Engineer: The target is a YwbE family protein: MNGQNRKDIYPGLEVGIILKKDQRTGKLTYGIVKDILTSSPFHSRGIKVRLEDGQVGRVAEISWLDT

The starting design is a 79-residue minibinder: SEEIRRLIHQLSDDDLKEMEALIYAFVRELMRQGKLPSDTFAAKKRFFRENPDELAKVRALRAEYVRRKVAELRAAANQ

Co-folded model of the target and the binder:
Amino acid sequence: MNGQNRKDIYPGLEVGIILKKDQRTGKLTYGIVKDILTSSPFHSRGIKVRLEDGQVGRVAEISWLDT
Amino acid sequence: SEEIRRLIHQLSDDDLKEMEALIYAFVRELMRQGKLPSDTFAAKKRFFRENPDELAKVRALRAEYVRRKVAELRAAANQ
């Protein structure tokens, strides 16, 4: 499931994000959502979040439950 | 599925954290059984893709939690 819809993302969710430095490769960094930084309900490049470890990026992969 | 994802929006952040803890407890049990080698995202994604019966069980766990919590919210709203 992609990370384009804010409604699918909440604090405590495990996600894969793309860090700014990884935009060319699309490499995913995994972690737990702490803050949702995109206020709009939709973003074509993915909802921006801050992880519990402080890393920031756009959600590209949500939940292994909803493959 | 889509119904459960829609109902999740009605839950508080605390309820969602509790839900995720229950799902993680299921994952930890798979690790204790030797079925899942690690709790990394990639390992879980691969395992549940390859083991649809286990995926169905954890999806049912989530669905049961969500439906129960929504029912509790509705009961509280009627007081």

How does it sit?

Analyst: Helices 1 and 2 gather around target Tyr10, while helices 2 to 4 cover target Trp64 and Leu65, with salt bridges nearby. All structures and binding effects here are computed, not measured.

Engineer: Take Arg5Phe/Asp13Ile/Lys44Trp/Arg59Asn. In order, the old residues touch target Met1 and Asp66, Pro11, Glu14 and Trp64, and Leu65. What happens?

Analyst: This mutant is predicted to be strongly deleterious. No reliable pose emerges. Removing two salt bridges may contribute, but no single replacement can be blamed.

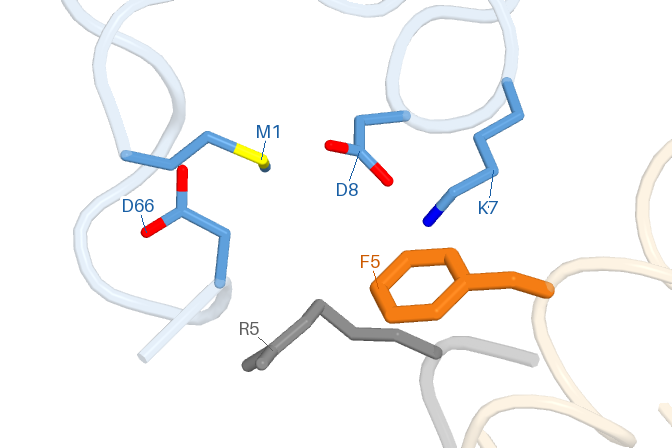
Arg5Phe near target Met1 and Asp66, with the old side chain gray, the new orange and target residues blue. These views use one predicted model apiece and draw its polar contacts as dashes; the text goes by what most predictions agree on, which may be fewer bonds.

Engineer: And Glu20Gln/Lys44Val? Glu20 hydrogen-bonds to target Tyr10; Lys44 pairs with target Glu14 and rests against Trp64.

Analyst: The pair is predicted to be deleterious. Gln20 moves to target Gly12. Val44 keeps target Trp64 but has no charge for Glu14, and a new hydrogen bond there from binder Tyr24 apparently cannot compensate.

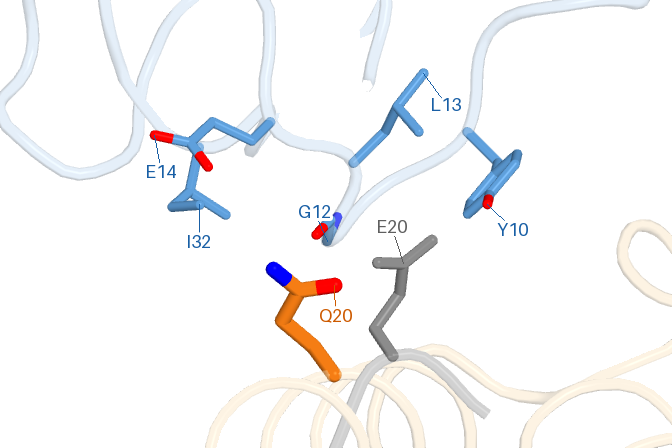
Glu20Gln near target Tyr10 and Gly12.

Engineer: What about Arg5Tyr/Lys44Met, at the partners of target Asp66 and Glu14?

Analyst: It is predicted to be deleterious. Tyr5 hydrogen-bonds to target Asp66 and touches Met1 and Tyr10, while Met44 lies against target Trp64. Both original salt bridges vanish, as does binder Glu20's hold on Tyr10, probably outweighing the gains.

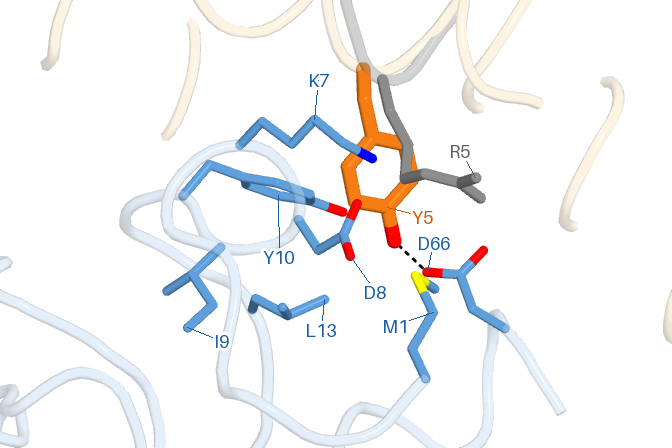
Arg5Tyr near target Met1, Tyr10 and Asp66, with the old binder overlaid on the new pose.

Engineer: Consider Arg5Met/Glu20Asp/Lys44Arg/Lys45Leu. Their current polar partners are target Asp66, Tyr10, Glu14 and Glu61, respectively.

Analyst: Together they are predicted to be deleterious. Arg44 preserves its salt bridge. Met5 meets target Asp8 and Tyr10, Asp20 target Gly12, and Leu45 target Trp64 and Thr67. That packing seems a poor exchange for three polar links.

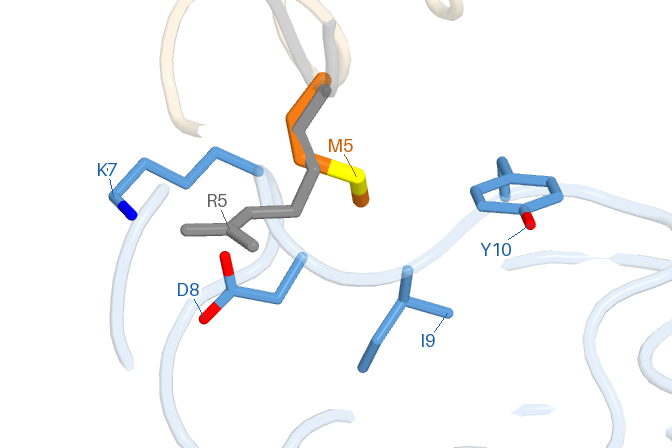
Arg5Met near target Asp8 and Tyr10, with the old binder overlaid on the new pose.

Engineer: How does Ile23Arg/Asp39Glu/Phe41Met/Arg62Gly fare? Ile23 covers target Trp64 and Leu65, Asp39 grazes target Glu14, Phe41 spans target Glu14, Tyr30, Glu61, Ser63 and Trp64, and Arg62 holds target Leu65 and Asp66.

Analyst: The predicted effect is deleterious. Arg23 hydrogen-bonds to target Thr67, Met41 loses target Glu61 and Trp64, and Glu39 and Gly62 offer little contact. Thinner cover over the hydrophobic patch is a plausible cause.

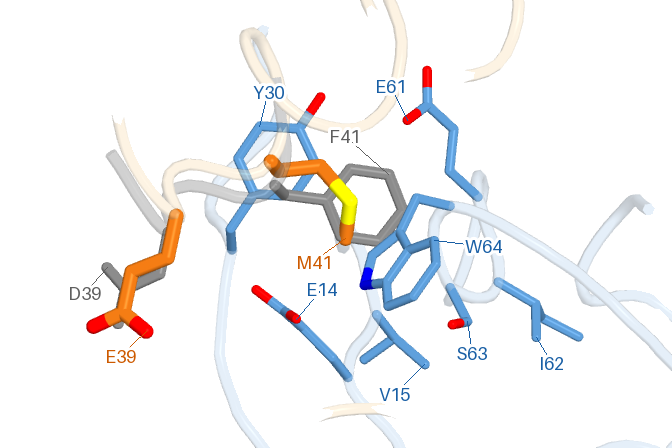
Phe41Met/Asp39Glu near target Glu14, Tyr30 and Trp64.

Engineer: And Lys44Tyr/Lys45Leu, where the lysines pair with target Glu14 and Glu61?

Analyst: That is predicted to be strongly deleterious, with no dependable pose. Uncharged side chains cannot form those salt bridges, so this acidic surface probably prefers positive partners.

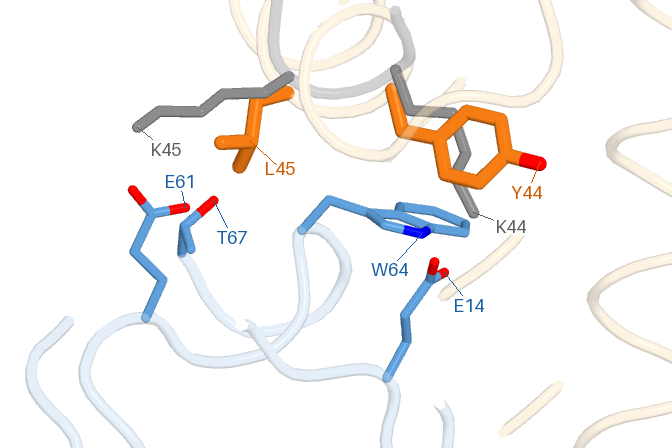
Lys44Tyr/Lys45Leu near target Glu14, Glu61 and Trp64.

Engineer: What of His9Gln/Leu16Ile? His9 lies against target Lys7 and hydrogen-bonds to its backbone; Leu16 touches target Tyr10.

Analyst: The mutant is predicted to be deleterious. Gln9 keeps the bond without the ring's packing. Ile16 still reaches target Tyr10, but binder Glu20 stops packing there, suggesting a looser fit.

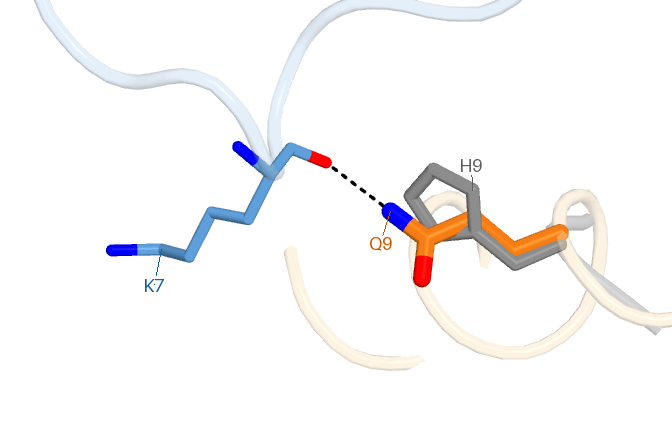
His9Gln beside target Lys7, with the old binder overlaid on the new pose.

Engineer: Take Arg5Asn/His9Glu/Phe41Tyr/Lys45His, whose old partners include target Asp66, Lys7, Tyr30 and Glu61, respectively.

Analyst: A strongly deleterious effect is predicted. Asn5 and Glu9 only graze the target. Tyr41 keeps target Glu14, Tyr30 and Trp64, while His45 trades its salt bridge for target Trp64 and Thr67. Binder Ile8 also leaves target Tyr10, so a weakened helix 1 grip may matter.

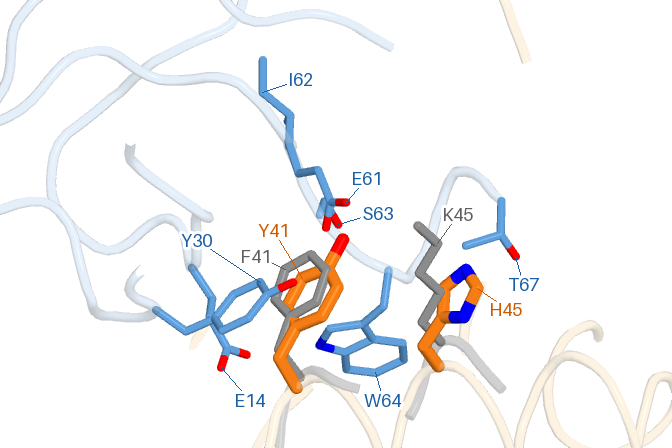
Phe41Tyr/Lys45His near target Tyr30, Glu61 and Trp64.

Engineer: What about Glu2Asp/Arg5Ile? Glu2 has no stable contact; Arg5 touches target Met1 and pairs with Asp66.

Analyst: This is predicted to be beneficial and becomes the working design. Ile5 settles against target Tyr10, which now hydrogen-bonds to binder Arg62 instead of Glu20. Asp2 sits near the like-charged target Asp8, so nonpolar packing on the ring is the likelier explanation, though neither replacement is isolated.

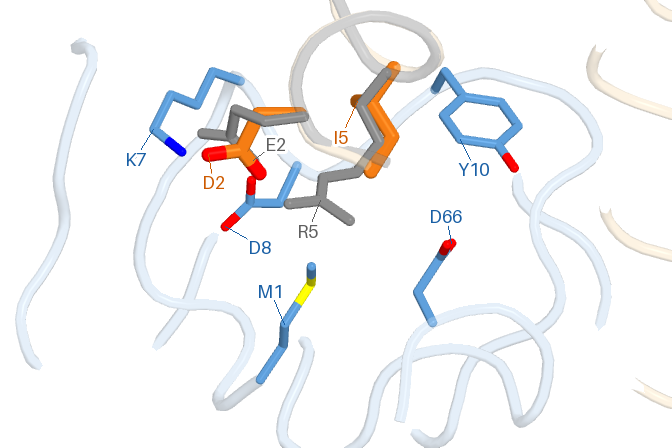
Glu2Asp/Arg5Ile near target Asp8 and Tyr10, with the old binder overlaid on the new pose.

Engineer: From there, His9Gln/Lys44Asn? His9 touches target Tyr10 and the Lys7 backbone; Lys44 holds target Glu14 and Trp64.

Analyst: The combination is predicted to be strongly deleterious. Gln9 and Asn44 still touch target Lys7 and Trp64, respectively, but the backbone bond and salt bridge disappear. Binder Ile8 and Met19 also leave target Tyr10. These losses probably add up.

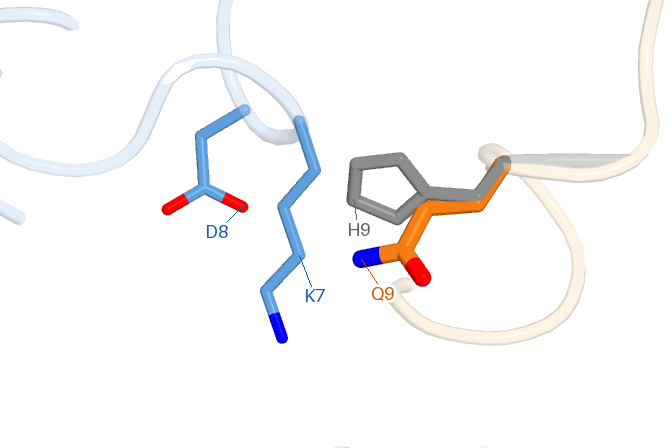
His9Gln near target Lys7 and Asp8, with the old binder overlaid on the new pose.

Engineer: And Val58Leu/Leu61Glu in helix 4? Val58 touches target Leu65; binder Leu61 has no lasting contact.

Analyst: These are predicted to be beneficial, and both join the working design. Leu58 reaches target Trp64 as well as Leu65, while binder Glu61 stays uninvolved. The longer leucine plausibly fills the hydrophobic patch better, although binder Ile23 and Val27 let go of Trp64.

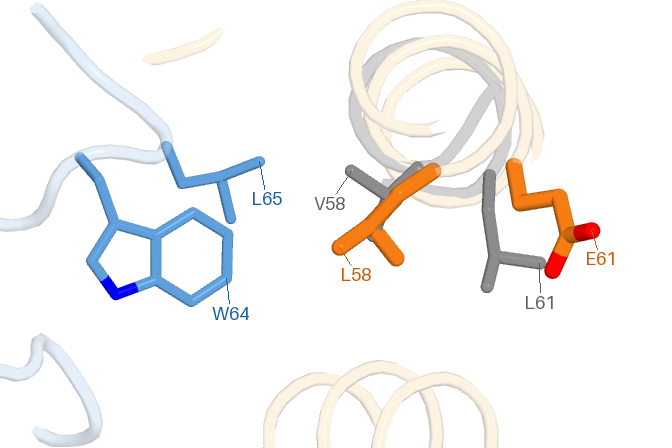
Val58Leu/Leu61Glu with target Trp64 and Leu65.

Engineer: Consider Phe41His/Phe48Val. Both rings touch target Trp64, and Phe41 also covers the surface around target Tyr30.

Analyst: The prediction is strongly deleterious. His41 hydrogen-bonds to target Glu14 and keeps Tyr30 but loses Trp64, which binder Val48 still touches. The pose shifts, breaking binder His9's backbone bond. The large nonpolar rings may be what seats the binder.

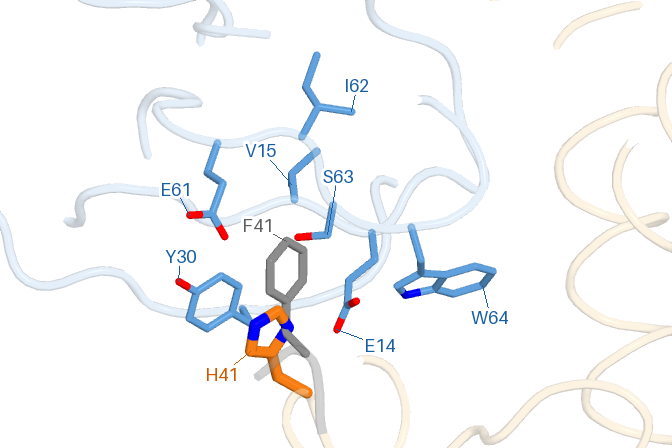
Phe41His near target Glu14, Tyr30 and Trp64.

Engineer: How about Ile5Arg/Gln10Leu/Glu20Arg/Arg59Gln? Ile5 touches target Asp66, Gln10 has no steady partner, Glu20 lies near target Glu52, and Arg59 bonds to the target's Leu65 backbone.

Analyst: This mutant is predicted to be deleterious. Arg5 pairs with target Asp8 and Asp66, and Arg20 with target Glu52. Gln59 keeps the backbone bond, and Leu10 stays free. The contacts don't readily explain the result, though Arg5 may be repelled by target Lys7.

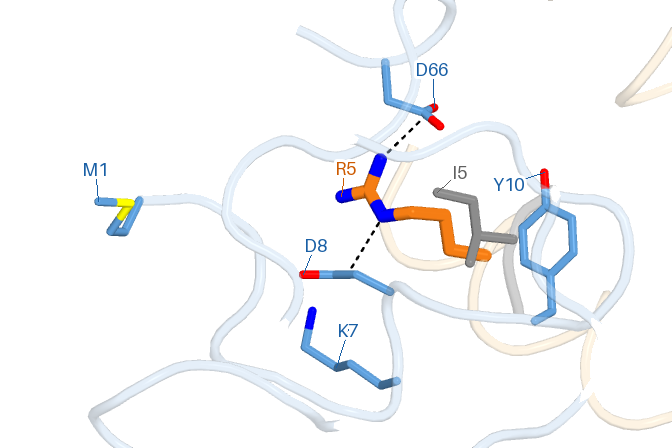
Ile5Arg near target Lys7, Asp8 and Asp66.

Engineer: And Glu20Ile/Phe41Ile? Glu20 neighbors target Glu52, while Phe41 reaches target Glu14, Tyr30 and Trp64, among others.

Analyst: They are predicted to be strongly deleterious, leaving the binder's placement uncertain. A branched isoleucine probably cannot cover what the flat ring does, but position 20 may share the blame.

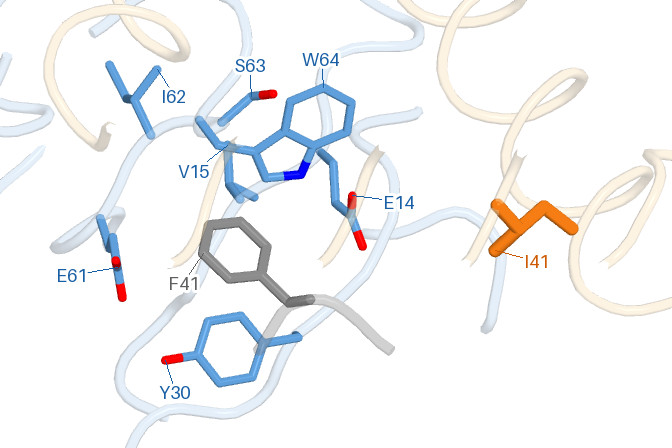
Phe41Ile overlaid on the earlier pose, near target Tyr30 and Trp64.

Engineer: What does Phe48Ile/Arg62Asn do? Phe48 touches target Trp64; Arg62 links target Tyr10, Leu65 and Asp66.

Analyst: Its effect is predicted to be strongly deleterious. There is no trustworthy pose to inspect. Asparagine presumably lacks the reach and charge to join those residues, and losing the ring may compound that.

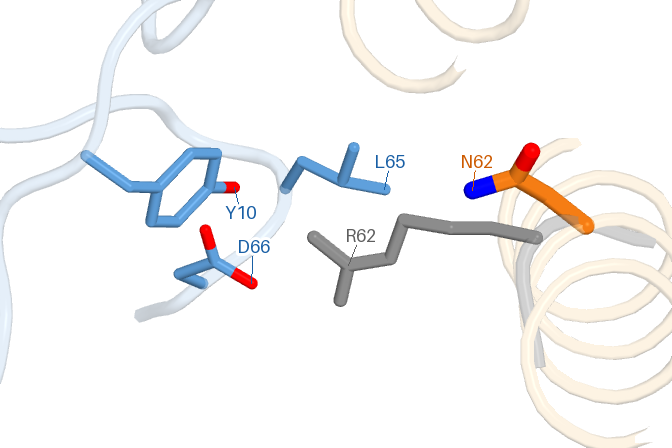
Arg62Asn overlaid on the earlier pose, near target Tyr10, Leu65 and Asp66.

Engineer: Take Phe41Asn/Phe48His, at the two rings against target Trp64.

Analyst: This pair is predicted to be strongly deleterious and yields no convincing complex. Smaller, more polar side chains likely suit the tryptophan's broad surface poorly.

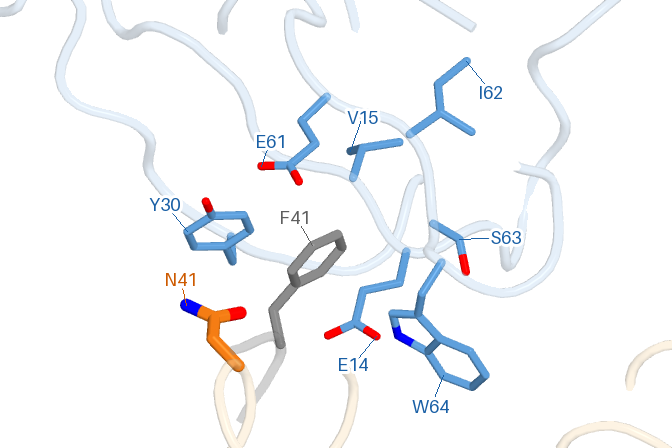
Phe41Asn overlaid on the earlier pose, near target Tyr30 and Trp64.

Engineer: And Glu29Arg/Arg32Ala/Ala42Glu/Leu73Arg? None of the old residues touches the target consistently.

Analyst: The set is predicted to be beneficial and enters the working design. Glu42 hydrogen-bonds to target Tyr30, despite the like charge of target Glu61 nearby, and binder Arg59 gains a bond to the target's Thr67 backbone. These bonds may explain the gain, though the other replacements, still without stable contacts, could act indirectly.

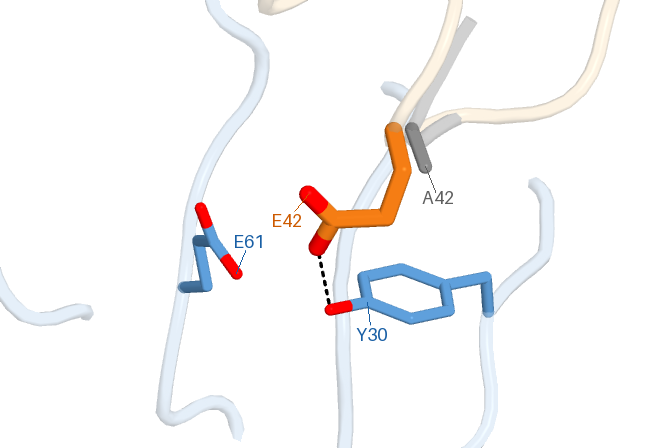
Ala42Glu near target Tyr30 and Glu61.

Engineer: Which design is best overall?

Analyst: The one carrying Glu2Asp/Arg5Ile/Glu29Arg/Arg32Ala/Ala42Glu/Val58Leu/Leu61Glu/Leu73Arg. It is predicted to be far better than the start, with a confidently modelled interface: SDEIIRLIHQLSDDDLKEMEALIYAFVRRLMAQGKLPSDTFEAKKRFFRENPDELAKLRAERAEYVRRKVAERRAAANQ

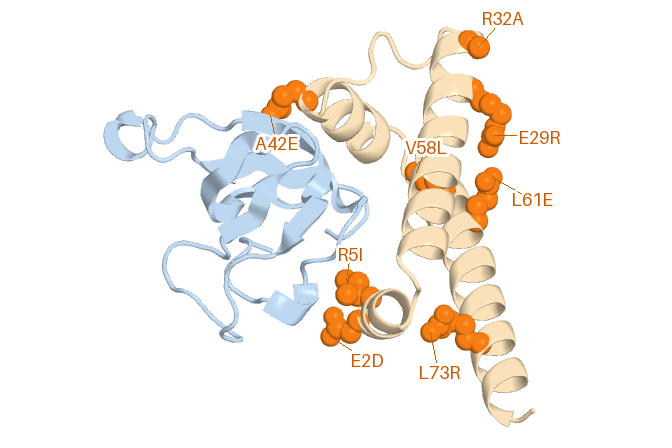
The final complex, with the target pale blue, the binder pale orange and changed side chains as orange spheres.

Engineer: So what does this target want from a binder?

Analyst: The predictions favor hydrophobic cover for target Trp64 and Leu65: phenylalanines at binder positions 41 and 48, supported by Ile23, Leu55 and Leu58. Around target Tyr10, they favor binder Ile5 and Ile8, with His9 holding the target backbone and a long, positive Arg62 reaching target Asp66. Binder Lys44 and Lys45 complement target Glu14 and Glu61, while binder Glu42 and Arg59 add hydrogen bonds.

Every mutant combines replacements, so these individual roles are inferences. Still, the predictions argue against shrinking the two phenylalanines or making them polar, neutralizing binder position 44, shortening Arg62, or assuming that extra salt bridges will improve the fit.